# Side-chain substitutions in a minibinder against a Sphingomonadales zinc-binding protein

The binder covered a surface made of the target's β-strands, the helices beside them and a proline-containing loop. The target was a zinc-binding domain-containing protein from Sphingomonadales, and the starting design was a 63-residue minibinder.

Target sequence: MKQPPFGWIPGRENYMPLRTLFDCALYKVNLRVTCKACDHSRVVDAPGLWWLAERKRWDQDIRTFSRRFYCGECWRKRRFVVRNVKVIQSQEEAEGPLLPGPDKREWKARLSRYRA

Starting design: NREARELERLLREAKRTGSINLFFDTYFEASLLVNGKAEGQPFAGKEDMEEYIRVLIEQLRRQ

Backbone model:
């Protein structure tokens, strides 16, 4: 059955949720972050966040990582520091600036290790 | 590029002070200079704000 929006059906994430940022990088899945206070919503570059988390040695579990988010829109409009967000996986393209990723050689090496 | 140097100075000050407000202000100033607008971005803390700011500064230098 074809999913609307592309490749995503509400509820399907409940059966096979991605657990880590590395999974997001592997399967080319992003994260939609929605502020519970102001309802602003944006898709963030989860593969790029994976590479940052890898370099910083952060916990890559998505539930744990999600607690790090601040809502930039609350700060931009009202100068409130708000960290109450909802995060769901998304096949949508990232909005805003993209974070640096690994070079092709480094990525291929990690992908080969996963498939081995 | 004078704007890129000023943003680098602001980023250094944000890192020196640890001020979340200065990280936000620097990001939105950089976004305004590069993209002509500032829109909300979810941030996973000061470290990804720094990375976003560096990306924007590099884009500004190439203009």
């Amino acid at each position: 059955m074809k999913q609307p929006p592309f490749g995503w059906i509400p509820g399907r994430e409940n059966y096979m949720p991605l657990r880590t940022l590395f999974d997001c990088a592997l399967y080319k899945v992003n994260l939609r972050v929605t502020c519970k206070a102001c309802d602003h919503s944006r898709v963030v570059d989860a593969p790029g966040l994976w590479w940052l988390a890898e370099r910083k040695r952060w916990d890559q579990d998505i539930r744990t990582f999600s607690r790090r988010f601040y809502c930039g829109e609350c700060w931009r409009k009202r100068r409130f520091v708000v960290r109450n967000v909802k995060v769901i996986q998304s096949q949508e393209e990232a909005e805003g600036p993209l974070l640096p990723g690994p070079d092709k050689r480094e990525w291929k090496a990690r992908l080969s290790r996963y498939r081995a | 590029n004078r704007e890129a140097r000023e943003l680098e100075r602001l980023l250094r000050e944000a890192k020196r002070t640890g001020s979340i407000n200065l990280f936000f202000d620097t990001y939105f100033e950089a976004s305004l200079l590069v993209n002509g607008k500032a829109e909300g971005q979810p941030f996973a803390g000061k470290e990804d704000m720094e990375e976003y700011i560096r990306v924007l500064i590099e884009q500004l230098r190439r203009q």

All structures and changes in binding were computed predictions, and none was measured experimentally. A script chose the substitutions and made each variant from the best design so far, called the template. Substitutions are always in the binder, and target residues are marked as such.

## 1. Q41->H and P42->F

This pair was predicted to improve binding and was carried forward. On the binder's strand, proline had rested on target V33, R42 and V44. Phenylalanine left V44 but reached a pocket including target C35, H40, F69, C71 and V85. In the preceding loop, H41 kept the backbone hydrogen bond to target G72 and added a bond to target R42. Filling the largely nonpolar pocket plausibly helped, though neither substitution was tested alone.

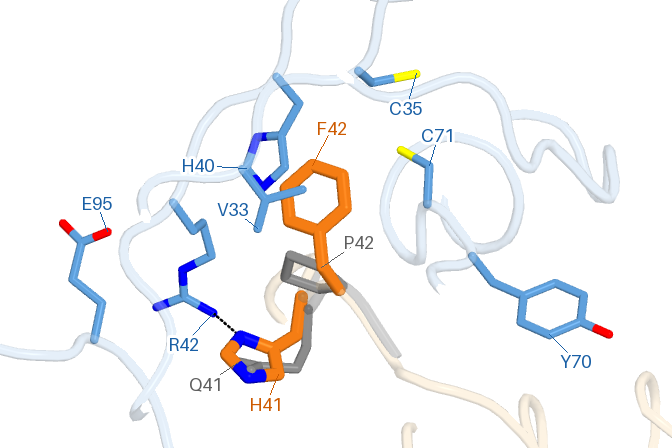
P42->F and Q41->H with target V33, C35, H40, R42 and C71; old side chains are gray, new ones orange and target residues blue. Only one of the repeated predictions is pictured each time, with dashes for its possible hydrogen bonds; a bond that most other predictions lack is treated as absent in the text.

## 2. F42->W and E47->M

The predicted effect was strongly negative. Tryptophan stayed in the pocket and hydrogen-bonded to the backbone of target V33, but lost target S41 and R42. In binder helix 3, methionine still lay against target K56 and W58, without glutamate's hydrogen bond to W58. Either the bulkier ring or the missing carboxylate could have been responsible.

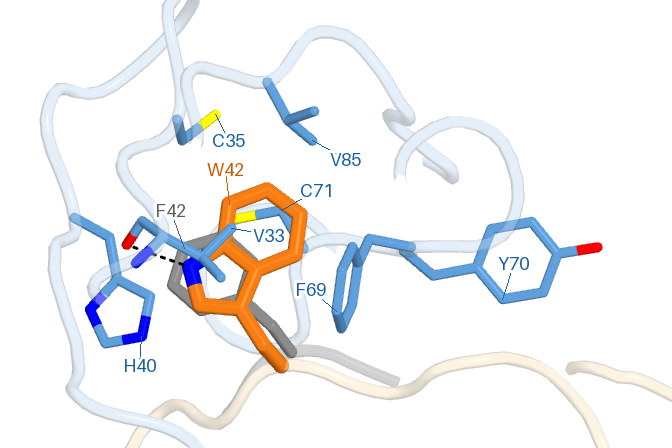
F42->W among target V33, C35, H40, F69 and V85.

## 3. E39->K

Predicted binding was essentially unchanged, so the template stayed. The loop glutamate had formed a salt bridge with target R42, whereas lysine only grazed target R42, E73 and R76. That bridge appeared dispensable in this template.

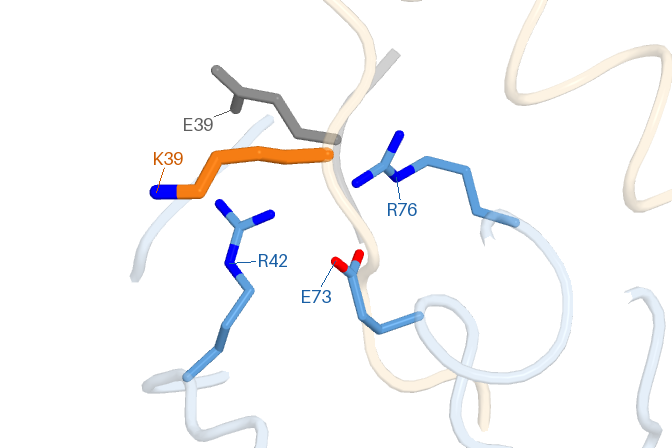
E39->K beside target R42, E73 and R76.

## 4. E39->Q and L56->I

These substitutions were expected to hurt. Glutamine gave up the salt bridge to target R42, and binder H41 lost its hydrogen bond to the same arginine. In helix 3, isoleucine touched target P97 as leucine had. Since variant 3 had tolerated losing the bridge, that loss alone seemed an insufficient explanation.

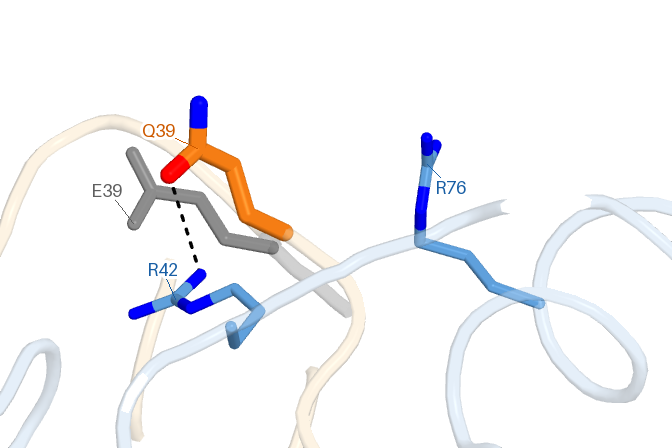
E39->Q with target R42 and R76.

## 5. F28->W, G40->Q, E47->A and E51->D

The variant was predicted to bind far worse, and it could not be placed reliably on the target. In the template, F28 of helix 2 had covered target G72, W75 and R76, and the G40 backbone had bonded to target R42 and E73. E47 had met target K56 and W58, while E51 paired with target R55. No single substitution could be blamed.

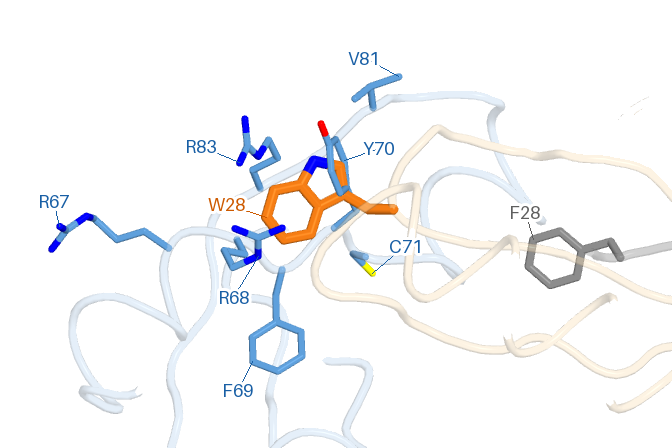
F28->W, with the variant overlaid on the template's pose, near target R68, F69, Y70 and V81.

## 6. A44->L

Leucine made no appreciable difference to predicted binding and was not kept. The strand alanine had touched target F65 and F69, and leucine extended to target W58 as well. Losses elsewhere, including binder I20 against target Y70, may have offset the added packing.

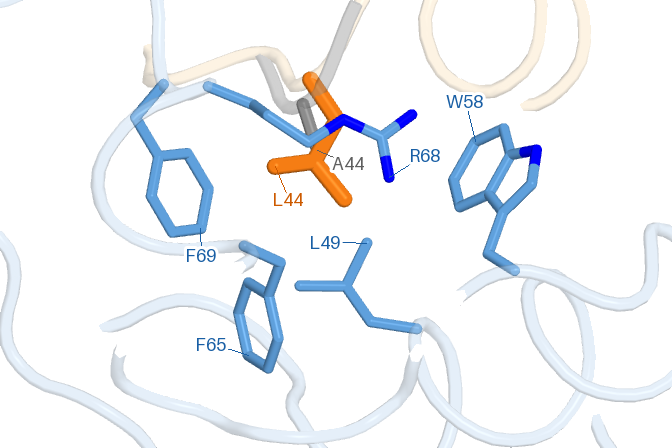
A44->L among target W58, F65, R68 and F69.

## 7. N21->D, E29->R, H41->D and K46->R

Together these were predicted to boost binding, and all entered the template. D21 in helix 2 hydrogen-bonded to target W75, where asparagine had simply packed. D41 replaced histidine's hydrogen bond to target R42 with a salt bridge. Position 29 had no lasting contact before or after, and R46 only brushed target Y70. The aspartates, well suited to an indole NH and a positive arginine, were plausible but unproven contributors.

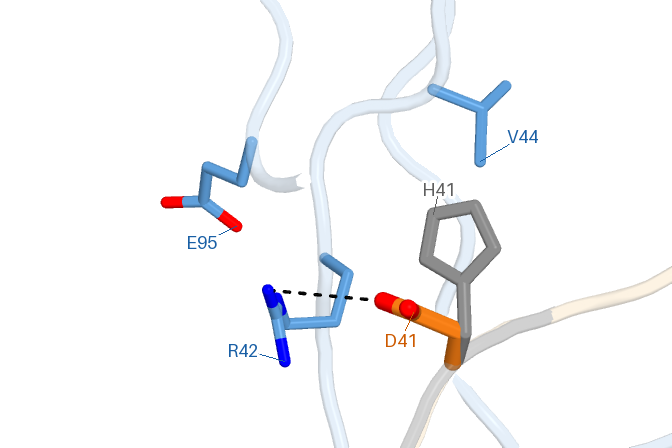
H41->D with target R42, V44 and E95.

## 8. E51->D and Y52->F

This helix 3 pair was predicted to impair binding severely. The shorter aspartate retained the salt bridge to target R55 but no longer reached target L52. Phenylalanine lay on target P97 and L99 just as tyrosine had, and binder E39 lost its bridge to target R42. These modest changes did not explain so large a drop.

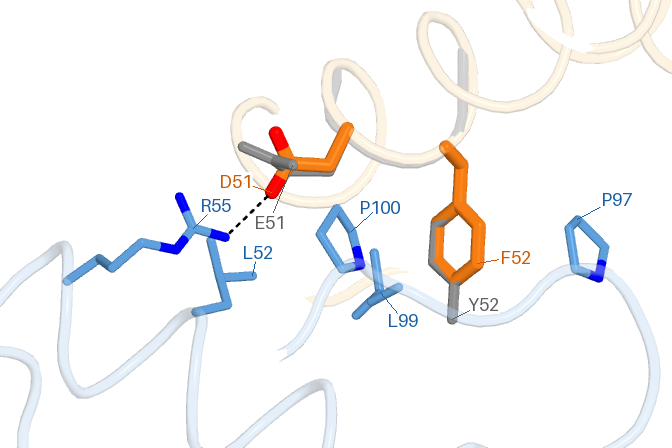
E51->D and Y52->F with target L52, R55, P97 and L99.

## 9. E47->M

On its own, this substitution was expected to hurt greatly. Glutamate had sat against target K56 and W58, whereas the methionine variant had no dependable modelled arrangement. A carboxylate probably suited the neighbouring lysine's charge and the tryptophan's NH in a way a nonpolar chain could not.

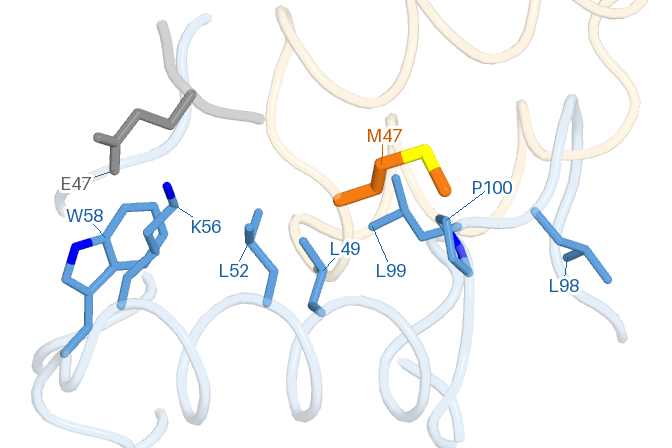
E47->M, with the variant overlaid on the template's pose, near target L52, K56 and W58.

## 10. F42->Y and E47->R

Binding was predicted to diminish sharply. Tyrosine kept target H40 and R42 and made a backbone bond to target G72, but lost the rest of phenylalanine's pocket. Arginine touched target W58 but no longer K56, perhaps through charge repulsion. The two effects could not be separated.

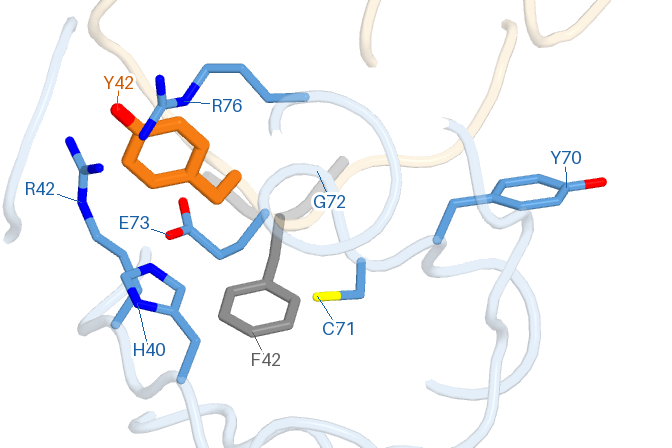
F42->Y with target H40, R42, C71 and G72.

## 11. E39->M

The predicted effect was large and negative. Methionine lost the salt bridge to target R42 and found no stable partner. Lysine had lost that bridge harmlessly in an earlier template, so the contacts left the result unexplained. An exposed nonpolar chain, or the changed template, may have mattered.

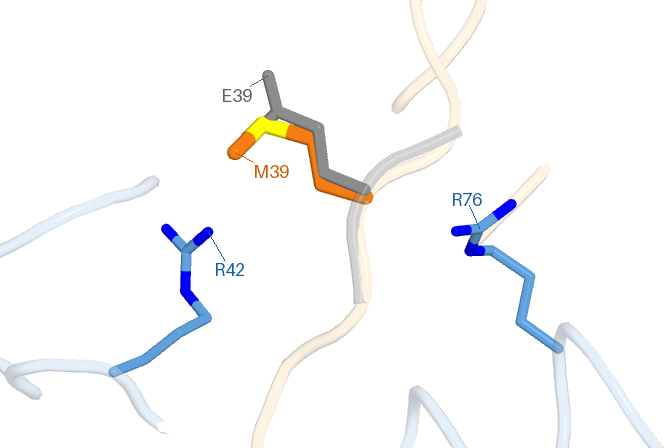
E39->M beside target R42 and R76.

## 12. F42->D

With aspartate here, the design was predicted to bind much worse. Position 42 lost all its pocket packing and instead made a backbone bond to target G72. Binder F43 moved onto target V33, T34 and C35, while the backbone bonds from binder D41 and F43 to target G72 and Y70 disappeared. The strand apparently slipped rather than bury a charge.

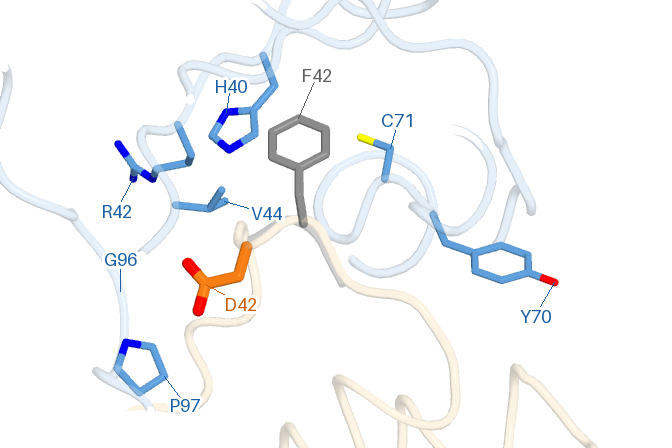
F42->D with target H40, R42, V44, Y70 and C71.

## 13. D41->E and D48->I

The pair was predicted to impair binding. Glutamate preserved aspartate's bonds to target R42 and G72. In helix 3, isoleucine added target L49 and W58 to the existing contact with target L52. The contacts offered no clear cause, and broader packing did not ensure a better prediction.

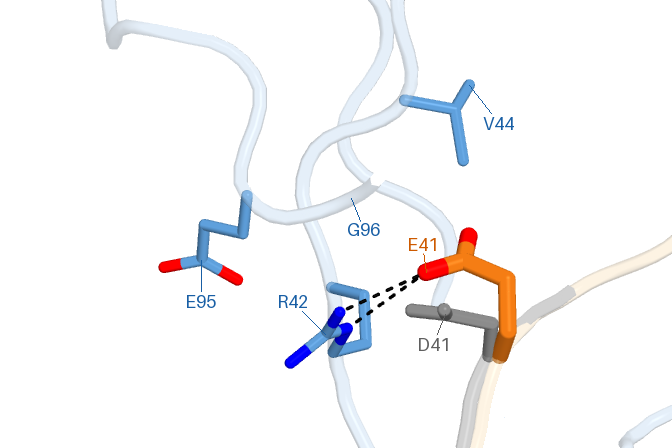
D41->E with target R42, V44, E95 and G96.

## 14. D25->L and F42->Y

This combination was expected to hurt. Leucine in helix 2 skimmed target W75, as aspartate had. Tyrosine occupied the pocket this time, bonding to the backbone of target C35 and H40 but losing T34 and S41. Binder A44 also lost target F69. The new bonds may not have repaid the cost of burying a hydroxyl, though leucine could have contributed.

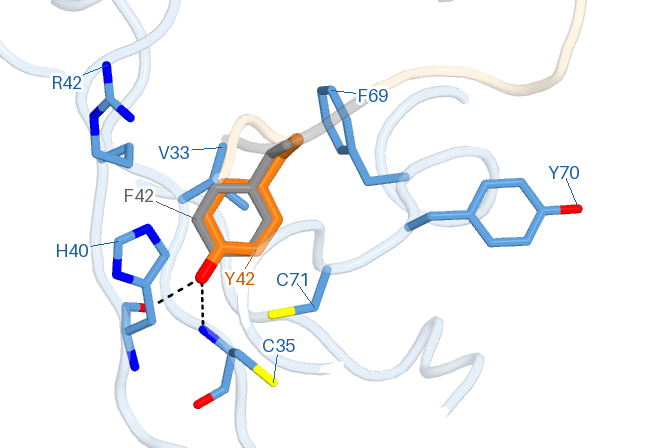
F42->Y among target V33, C35, H40, F69 and C71.

## 15. F24->L, F43->Y, E47->Q and Q59->R

Far poorer binding was predicted, and the variant's position on the target was uncertain. Previously, F24 had lain against target Y70, G72 and W75, F43 had paired with the backbone of target Y70, and Q59 had lacked a consistent partner. Removing the charge at binder position 47 was a suspect, given variant 9, but was not isolated here.

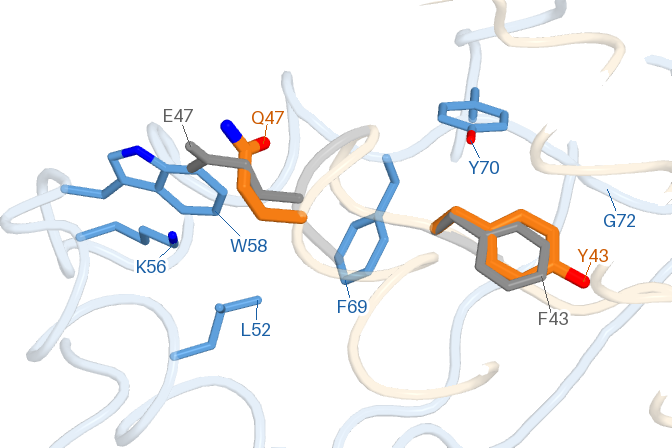
F43->Y and E47->Q with target K56, W58, F69 and Y70.

## 16. F24->K

Lysine was predicted to diminish binding. From helix 2 it still reached target Y70 and W75, but not G72, and binder D48 and E51 both lost target L52. A flat ring probably matched this aromatic patch better than a flexible, charged chain.

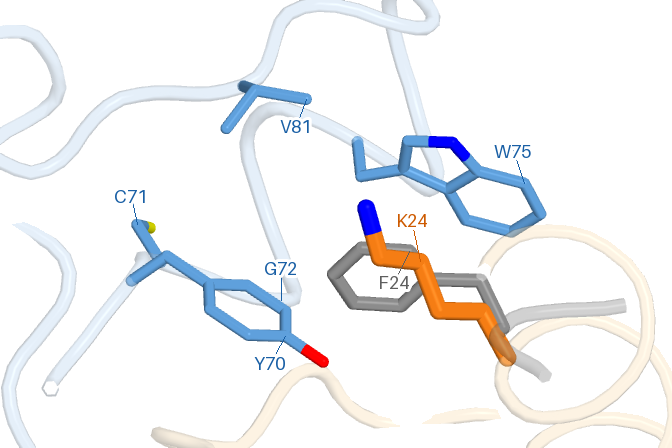
F24->K against target Y70, G72 and W75.

## 17. G40->H

The predicted effect was negative. The loop glycine had made backbone hydrogen bonds to target H40 and R42, which histidine exchanged for contact with target V44. Its neighbours' contacts also changed, suggesting that the loop relied on glycine's small size or flexibility.

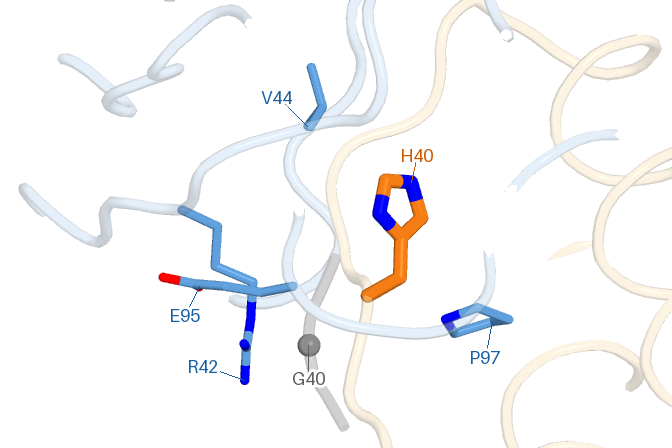
G40->H, with the old binder overlaid on the new pose, near target R42, V44, E95 and P97.

## 18. Y52->K

This variant was predicted to bind better and became the template. Lysine lay along target P97 and L99 as tyrosine had. Binder F43, E51 and V55 gained contacts with target G72, L99 and P97, respectively, while others, including binder E39's salt bridge, were lost. The slimmer chain may have let helix 3 settle against the target loop.

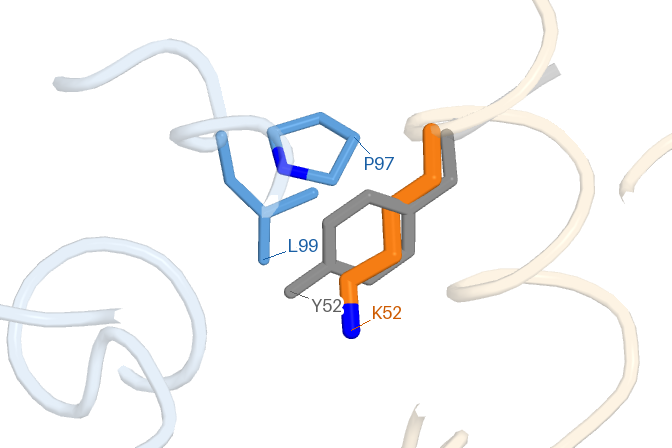
Y52->K against target P97 and L99.

## The final design

Variant 18 was the best overall and was predicted to bind far better than the starting design. It carried N21->D, E29->R, Q41->D (by way of histidine), P42->F, K46->R and Y52->K.

Final sequence: NREARELERLLREAKRTGSIDLFFDTYFRASLLVNGKAEGDFFAGREDMEEKIRVLIEQLRRQ

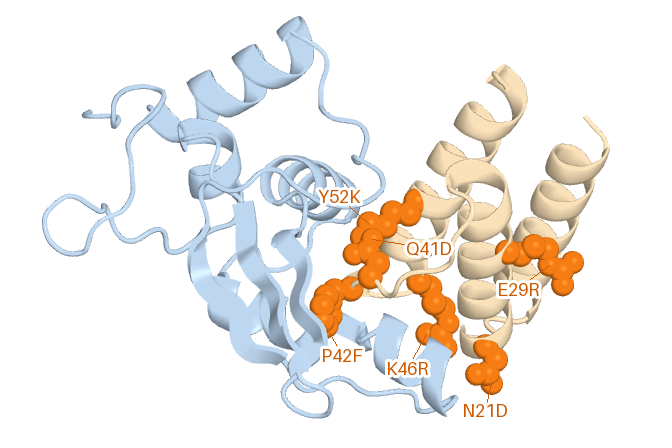
The final complex, with the target pale blue, the binder pale orange and side chains that differ from the start as orange spheres.

## What this target wanted from a binder

The predictions favored phenylalanine at binder position 42, in the pocket around target V33, C35, F69, C71 and V85, flanked by backbone bonds from positions 41 and 43. They also favored glutamate at 47 beside target K56 and W58, since every variant replacing it fared far worse. Phenylalanine at 24 suited target Y70 and W75, glycine suited position 40, and lysine outdid tyrosine at 52. Binder D21, F28, D41 and E51 also sat in the final interface, but their individual worth was untested.

The predictions disfavored aspartate at 42, lysine at 24, histidine at 40 and methionine at 39 or 47. Larger rings at 42 and aspartate at 51 also fared poorly, though only tested alongside other substitutions. Variants with more nonpolar bulk at 44 or 48 brought no predicted gain.